Scientist: The target is a DUF7147 domain-containing protein from Bacillaceae, possibly just one domain of it: MNQRVIKLGNGYADFFELMELAVTNQSRLIACFQLETLDDRISLGIVLKPAKHPSTFMPIYLCLEGFKRDSKRVHQFQEFANQEGHTLHTVAVKPLNLFYDDEQYARYLIGLLRSQRVLPPMG

The starting design is an 86-residue minibinder: MRVLNIDFREREGIVRTVIKFLEEALKKNYTVLFVLYKNGKEVKRAEFRIKSEDSLFQAGKEFLKILRIVLKNGVEDYDLKVYARR

In silico complex, binder last:
Amino acid sequence: MNQRVIKLGNGYADFFELMELAVTNQSRLIACFQLETLDDRISLGIVLKPAKHPSTFMPIYLCLEGFKRDSKRVHQFQEFANQEGHTLHTVAVKPLNLFYDDEQYARYLIGLLRSQRVLPPMG
Amino acid sequence: MRVLNIDFREREGIVRTVIKFLEEALKKNYTVLFVLYKNGKEVKRAEFRIKSEDSLFQAGKEFLKILRIVLKNGVEDYDLKVYARR
């Protein structure tokens, strides 16, 4: 199964797009997750099953390191996940700035999310 | 008065467009009104004074509820007008 991290921005529009992706793709929604660095940089994300068209990859949509633990958006995302019947996965992570490039970060994140059972195996 | 017409058949960027509209309304503390039409007949309206992050989030969540209704019942049957006024 090919996973792909798709970064969104960290504005209000990006946050609501993340929530919209979950709402409009509810049947494909595998997980909602929150990444936390030691210095209170919070990322919010979702994992979807592959779309039937045109791609077979599993998208991981991510608003990367744009929030603090006490922010309203983090609280709203936690509430949203509960309303959709998903347990929010909270995962401790290394900060983005320790990685050489986005590809190295994406590989690290995918491996970590799998080890935390946020990603498959499902079943 | 500013008006945004939403075509749910052209879904790409709708959420971004609406939220940007709300962000602009927040700068001026404008009142935003959503009016949802089904086959030309008004079936829902909601009004928010956009004066804070809280009110922006409440309006944004209402838009997501509208979007869910439209997607569940058929995008071709609905039109949404979003108004902003002082």
């Amino acid at each position: 199964m090919n996973q792909r991290v798709i970064k969104l921005g960290n504005g209000y529009a990006d946050f609501f797009e993340l929530m919209e992706l979950a709402v409009t793709n509810q049947s494909r929604l595998i997980a909602c997750f929150q990444l936390e660095t030691l210095d209170d940089r919070i990322s919010l994300g979702i994992v979807l099953k592959p779309a039937k068209h045109p791609s077979t990859f599993m998208p991981i949509y991510l608003c990367l390191e744009g929030f603090k633990r006490d922010s309203k958006r983090v609280h709203q995302f936690q509430e949203f996940a509960n309303q959709e019947g998903h347990t929010l996965h909270t995962v401790a992570v290394k900060p983005l700035n320790l990685f050489y490039d986005d590809e190295q970060y994406a590989r690290y994140l995918i491996g970590l999310l799998r080890s935390q059972r946020v990603l498959p195996p499902m079943g | 008065m500013r008006v945004l017409n939403i075509d749910f058949r052209e879904r790409e960027g709708i959420v971004r467009t609406v939220i940007k509209f709300l962000e602009e309304a927040l700068k001026k503390n404008y009142t935003v009104l959503f009016v949802l039409y089904k086959n030309g007949k008004e079936v829902k309206r909601a009004e928010f004074r956009i004066k804070s992050e809280d009110s922006l989030f409440q309006a944004g969540k209402e838009f997501l509820k509208i979007l869910r209704i439209v997607l569940k019942n058929g995008v071709e049957d609905y039109d949404l007008k979003v108004y902003a006024r002082r």

Where does it sit?

Colleague: Its two helices lie against a helical face of the target, which offers aromatic Tyr12 and Phe16, nonpolar Met19 and Val23, acidic Asp14, Glu17, Glu20 and Glu84, and basic Lys72. All structures and outcomes here are computed predictions, not measurements. Each trial edits the binder and is compared with the parent, the best design so far.

Scientist: Take V15K+L56V. Val15, on the first helix, packs against the target's Phe16 and Glu20; Leu56, on the second, against its Tyr12.

Colleague: It ranks far lower, with no reliable pose. Lysine may be too long for that spot, or valine too short to cover the tyrosine.

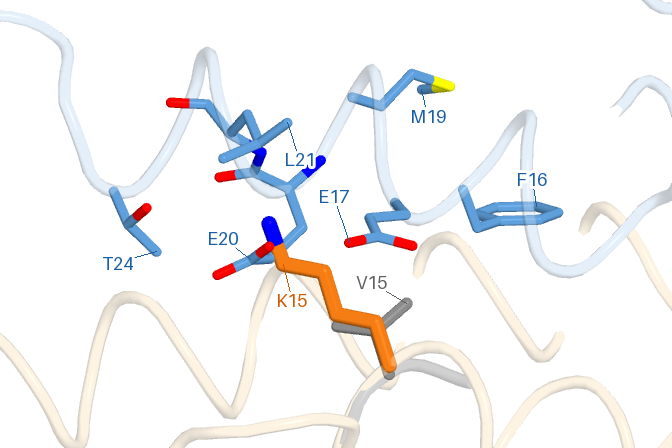
V15K laid onto the parent's pose near target Phe16 and Glu20, with the old side chain gray, the new one orange and target residues blue. Here and below, any dashes link polar atoms that lie close in one sampled model; the description keeps to bonds found in a majority of the models.

Scientist: What about K65E+K72E? Neither second-helix lysine keeps contact with the target.

Colleague: The predicted effect is neutral, and the parent stays. The glutamates make no steady contact either, which probably explains the tolerance.

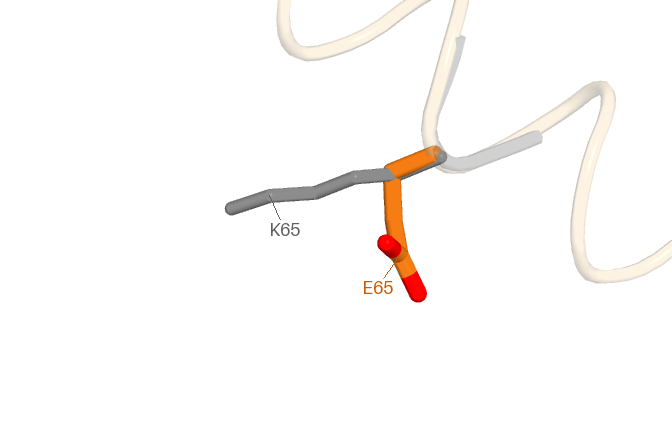
K65E, with no target residue close enough to draw.

Scientist: And E53S+F57P? On the second helix, Glu53 hydrogen-bonds to target Tyr12, while Phe57 lies against the target's Tyr12, Phe15, Phe16, Lys72 and Arg73.

Colleague: That is predicted to bind far worse, and its placement is uncertain. Proline removes a well-surrounded ring and probably distorts the helix; serine may fall short of the tyrosine.

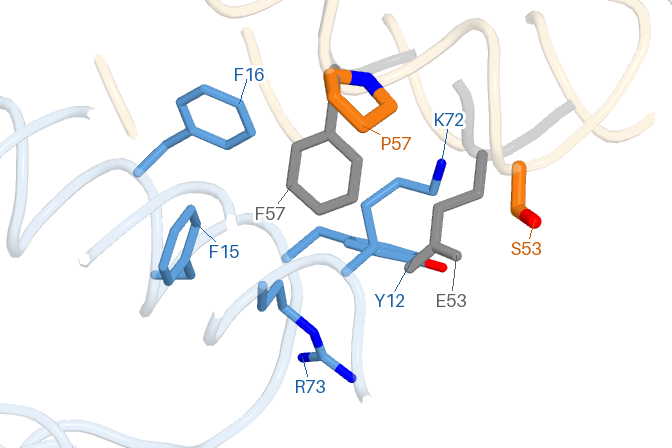
E53S+F57P laid onto the parent's pose near target Tyr12, Phe16 and Lys72.

Scientist: In K20W+L64D, first-helix Lys20 only grazes target Ala13, and second-helix Leu64 rests on the target's Phe16, Met19 and Glu20.

Colleague: The predicted effect is strongly negative, with no dependable pose. Aspartate would put a charge against nonpolar residues and beside an acid, though the bulky tryptophan could contribute.

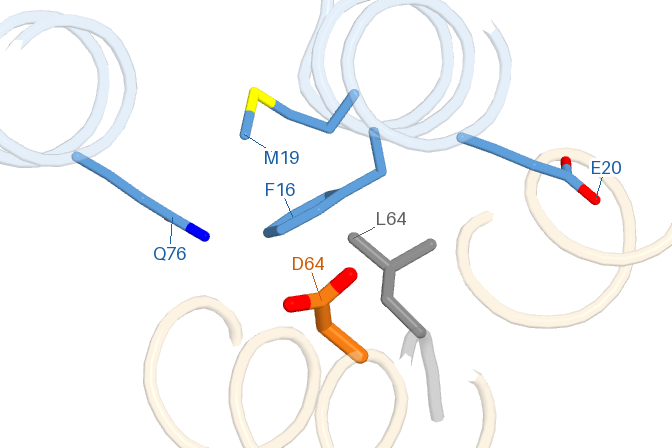
L64D near target Phe16, Met19 and Glu20.

Scientist: How about R11N+L56V? Arg11, in a loop, just brushes target Thr24, and Leu56 covers target Tyr12.

Colleague: It is a much poorer predicted binder, without a clear pose. Both trials containing L56V fare badly, which casts suspicion on the short, branched valine without isolating it.

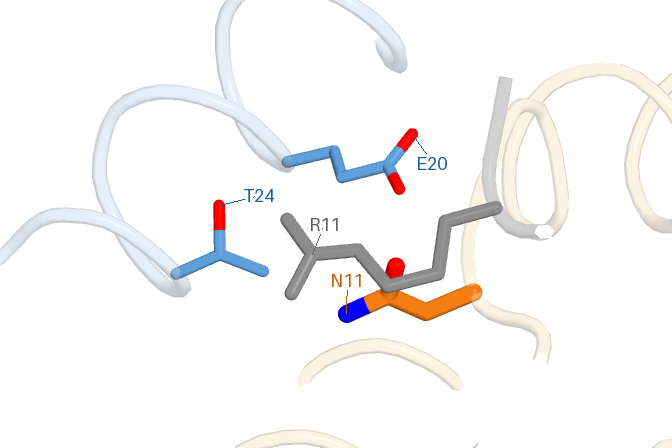
R11N near target Glu20 and Thr24.

Scientist: D54A+L71V changes the second helix, where Asp54 forms a salt bridge with target Lys72 and Leu71 touches target Thr24.

Colleague: It ranks far lower. Val71 keeps its contact, but Ala54 hardly reaches the lysine, and the binder's Glu23 and Leu56 slip off target Tyr12. Losing the salt bridge may loosen that end of the interface.

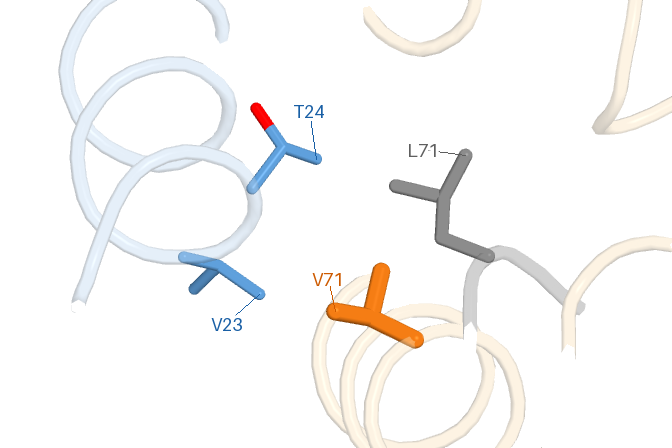
L71V beside target Val23 and Thr24.

Scientist: What does R16Y+R68H do? First-helix Arg16 forms salt bridges with target Asp14 and Glu17. Second-helix Arg68 pairs with target Glu84 and leans on target Val23.

Colleague: Predicted binding is much worse. Tyr16 hydrogen-bonds to the aspartate and His68 still meets the valine, but the salt bridges disappear. Largely uncharged rings seem poor partners for these acids.

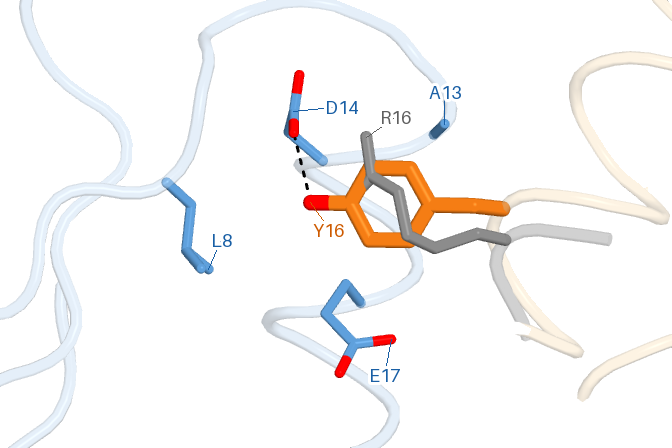
R16Y near target Ala13, Asp14 and Glu17.

Scientist: E53D+L67M alters the hydrogen-bond partner of target Tyr12 and a second-helix leucine lying against target Glu20.

Colleague: The predicted effect is heavily negative, and no pose is trustworthy. Aspartate keeps the charge but has less reach, while methionine is more flexible than leucine; either could matter.

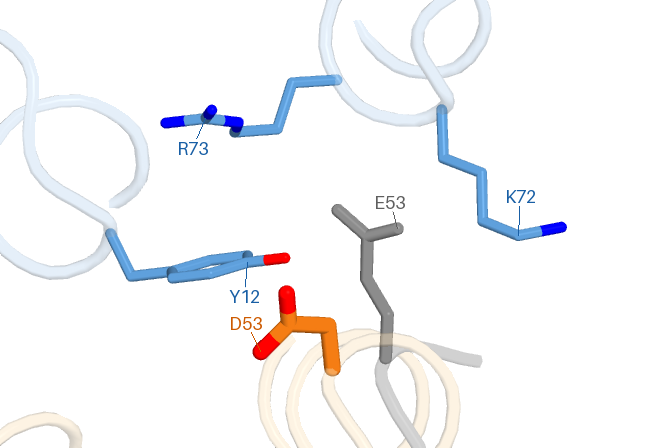
E53D near target Tyr12, Lys72 and Arg73.

Scientist: And R16N+R68Q, at the arginines paired with the target's Asp14, Glu17 and Glu84?

Colleague: It ranks far below the parent and lacks a convincing pose. Amides can hydrogen-bond but cannot form salt bridges, again suggesting that positive charge matters at one or both positions.

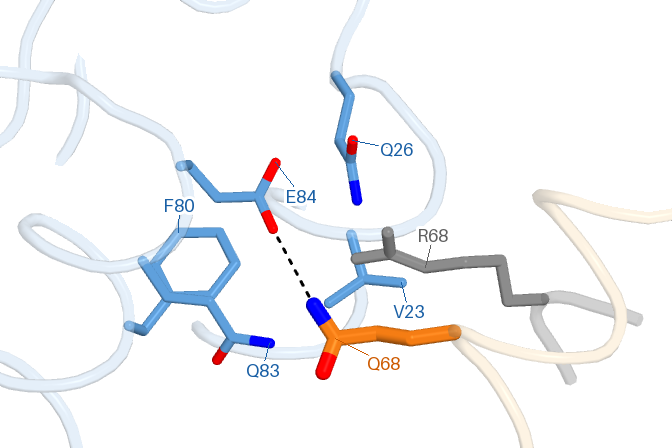
R68Q near target Val23, Gln83 and Glu84.

Scientist: R16N+E53L replaces the arginine facing target Asp14 and Glu17, and the glutamate bonded to target Tyr12.

Colleague: This is a far poorer predicted binder, with its position unresolved. Asparagine lacks the charge and leucine's side chain cannot hydrogen-bond, so both regions plausibly suffer.

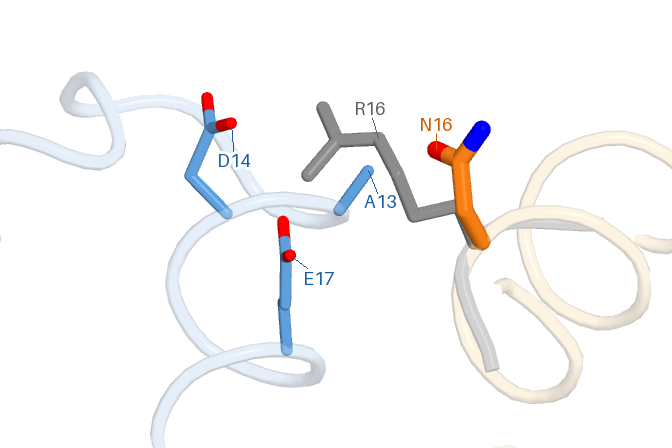
R16N near target Ala13, Asp14 and Glu17.

Scientist: What about L56S+L67M, at the leucines on target Tyr12 and Glu20?

Colleague: It is predicted to bind much worse, again with no firm pose. Small, polar serine would cover an aromatic ring poorly, but L67M also appears in an earlier losing pair, so the cause stays open.

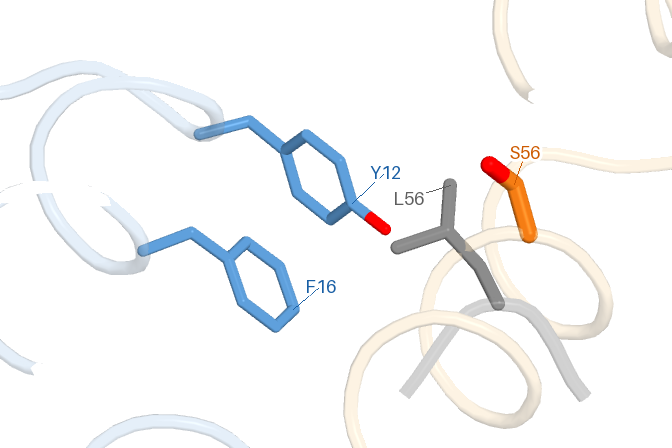
L56S near target Tyr12 and Phe16.

Scientist: E12S+V82I changes a loop residue and a strand residue, neither in steady contact with the target.

Colleague: It ranks about level, so the parent is kept. The new side chains also stay off the interface, presumably leaving it undisturbed.

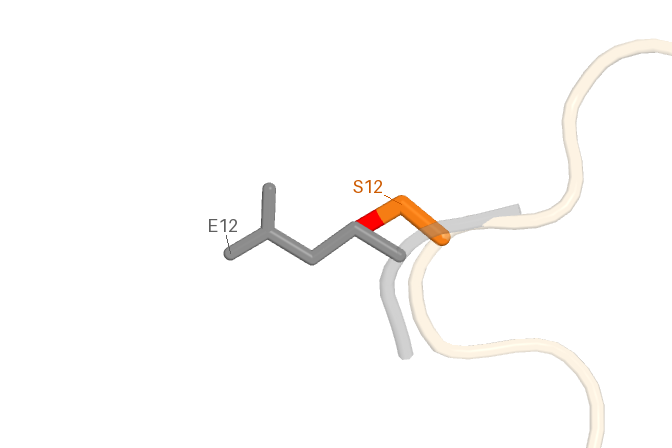
E12S, with no target residue near enough to show.

Scientist: In I19V+L56M, first-helix Ile19 nestles against the target's Tyr12, Ala13 and Phe16, and Leu56 shares that tyrosine.

Colleague: The predicted effect is sharply negative, with no credible pose. Both replacements are hydrophobic, so this patch may demand a particular shape as well.

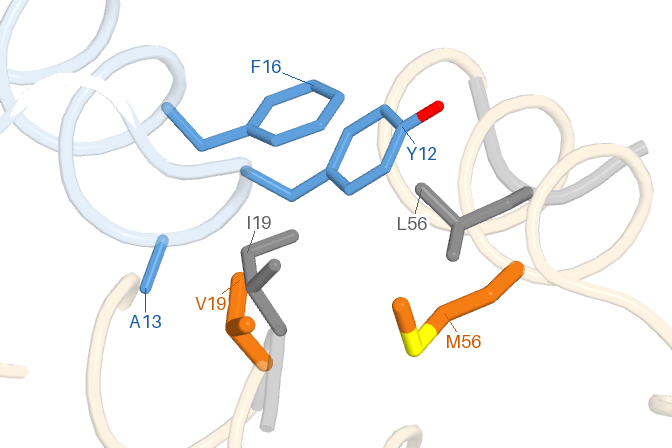
I19V+L56M near target Tyr12, Ala13 and Phe16.

Scientist: And E53D+L64F? Glu53 bonds to target Tyr12, and Leu64 sits on the target's Phe16, Met19 and Glu20.

Colleague: It ranks much lower. Asp53 touches the tyrosine without the hydrogen bond, Phe64 trades target Glu20 for Val23, and the binder's Lys61 loses its hydrogen bond to target Gln76. The shorter acid or the larger ring may spoil the fit.

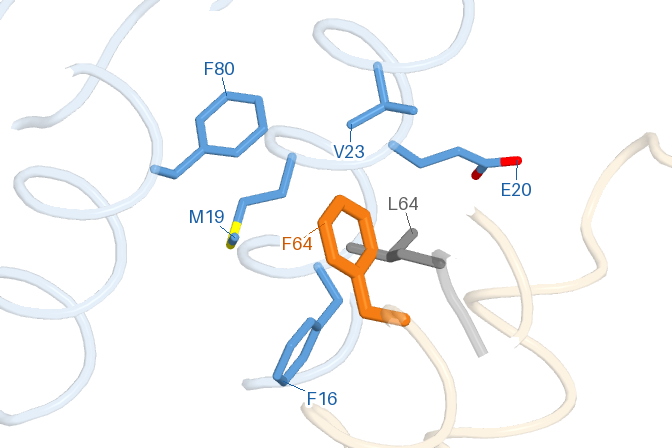
L64F near target Phe16, Met19 and Val23.

Scientist: V15S+L71V changes the valine on target Phe16 and Glu20, and the leucine on target Thr24.

Colleague: This is predicted to bind better and becomes the parent. Ser15 keeps its packing and hydrogen-bonds to target Glu20 through both side chain and backbone, while Val71 stays on the threonine. The binder's Arg68 gains a hydrogen bond to target Gln83, though Lys61 loses its bond to target Gln76. A smaller residue at 15 may let the glutamate approach the backbone, but neither edit is tested alone.

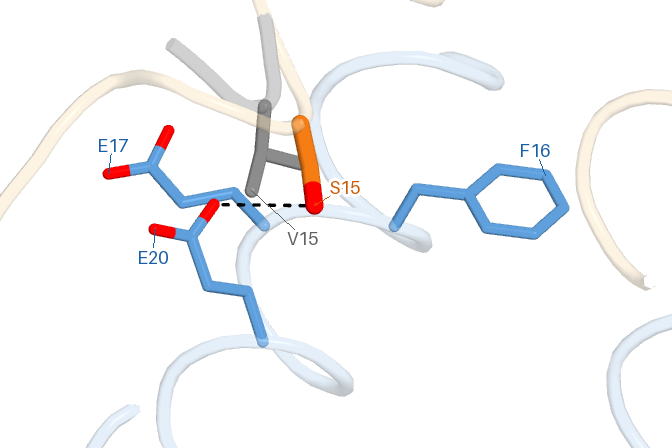
V15S near target Phe16, Glu17 and Glu20.

Scientist: Now S15V+F57Y. Ser15 bonds to target Glu20, and Phe57 contacts the target's Tyr12, Phe16, Lys72, Arg73 and Gln76.

Colleague: It ranks far below the new parent. Val15 loses the hydrogen bonds, and Tyr57 keeps only target Phe16 and Gln76. The added hydroxyl may push the ring out of place, compounding the loss at 15.

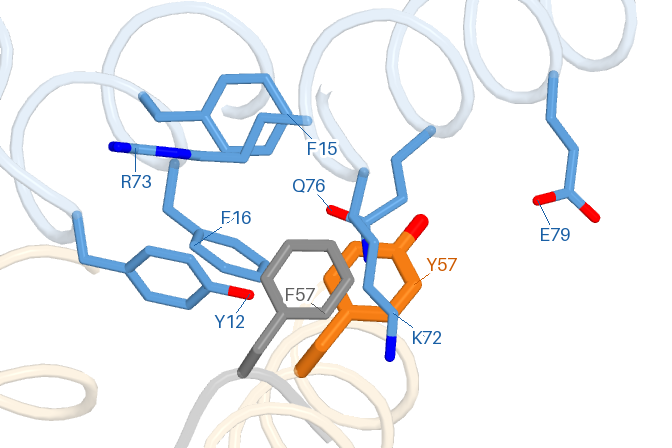
F57Y near target Tyr12, Phe16, Lys72 and Gln76.

Scientist: How does L56K+K61Q fare? Leu56 packs against target Tyr12, and second-helix Lys61 against target Gln76.

Colleague: It is a poorer predicted binder. Both new residues keep those partners, but the binder's Glu53 leaves the tyrosine. A charged lysine may suit the ring's surroundings less well than leucine.

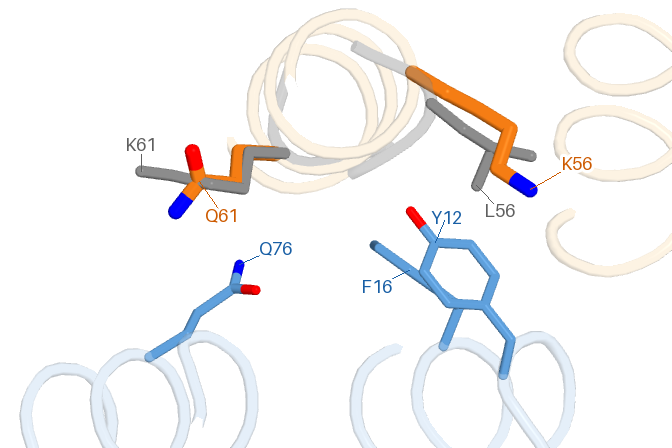
L56K+K61Q near target Tyr12, Phe16 and Gln76.

Scientist: And L56M+L67E? Leu56 is on target Tyr12, and Leu67 now spans the target's Glu20, Val23 and Thr24.

Colleague: The predicted effect is strongly negative. Met56 still meets the tyrosine, but Glu67 leaves the valine and sits close to target Glu20. Repulsion between the acids is a likely contributor.

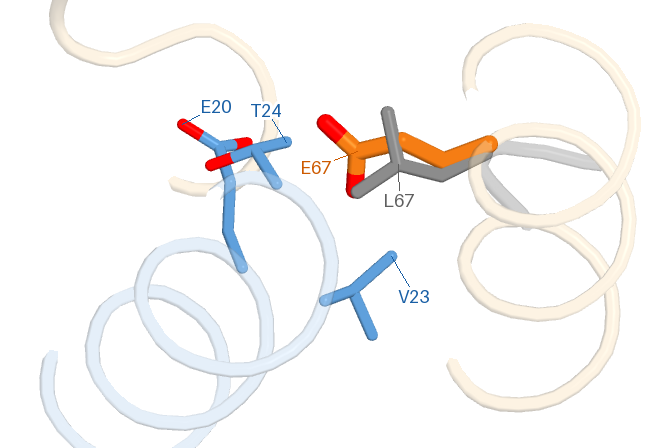
L67E near target Glu20, Val23 and Thr24.

Scientist: Then S15A+K81R. Ser15 touches target Phe16 and bonds to target Glu20, while Lys81, on a strand, has no steady contact.

Colleague: It ranks higher and is carried forward. Ala15 keeps the packing and the backbone hydrogen bond, so the hydroxyl appears dispensable. Small size and alanine's helix preference may explain the gain, although Arg81, still off the interface, could help indirectly.

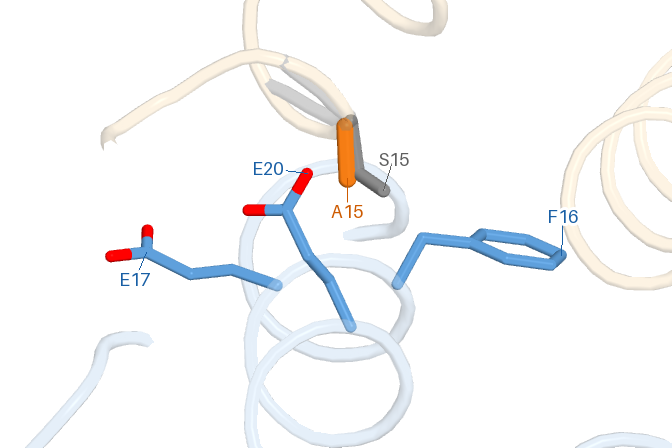
S15A near target Phe16, Glu17 and Glu20.

Scientist: Which design is best overall?

Colleague: That one, V15A+L71V+K81R relative to the start. It ranks far higher than the starting design and has a confidently predicted interface: MRVLNIDFREREGIARTVIKFLEEALKKNYTVLFVLYKNGKEVKRAEFRIKSEDSLFQAGKEFLKILRIVVKNGVEDYDLRVYARR

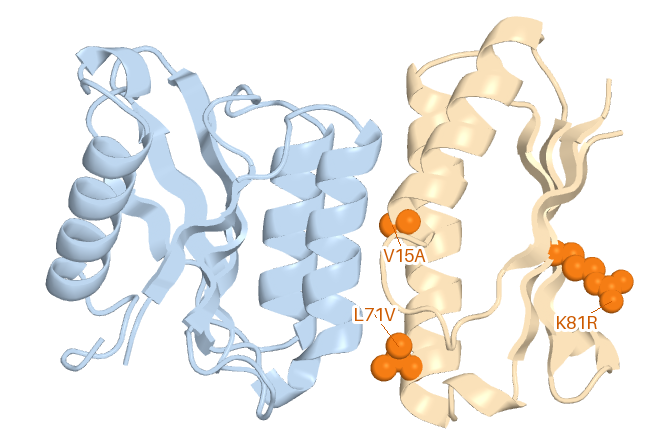
The final complex, with the target pale blue, the binder pale orange and side chains differing from the start as orange spheres.

Scientist: So what does this target want from a binder?

Colleague: The predictions favor closely fitted hydrophobic side chains, with the binder's Ile19, Leu56 and Phe57 around target Tyr12, Leu64 on target Phe16 and Met19, and Leu67 and Val71 toward target Thr24. They favor a small residue at binder position 15, where the backbone of Ile14 and Ala15 bonds to target Glu20. Complementary charges flank that core: binder Arg16 to target Asp14 and Glu17, Arg68 to target Glu84, and Asp54 to target Lys72. Binder Glu53 is best kept beside target Tyr12.

They disfavor acids at binder positions 64 and 67, proline at 57, loss of the salt bridges, and even modest reshaping around the target's aromatic rings. Because the edits come in pairs, each single-position preference remains an inference.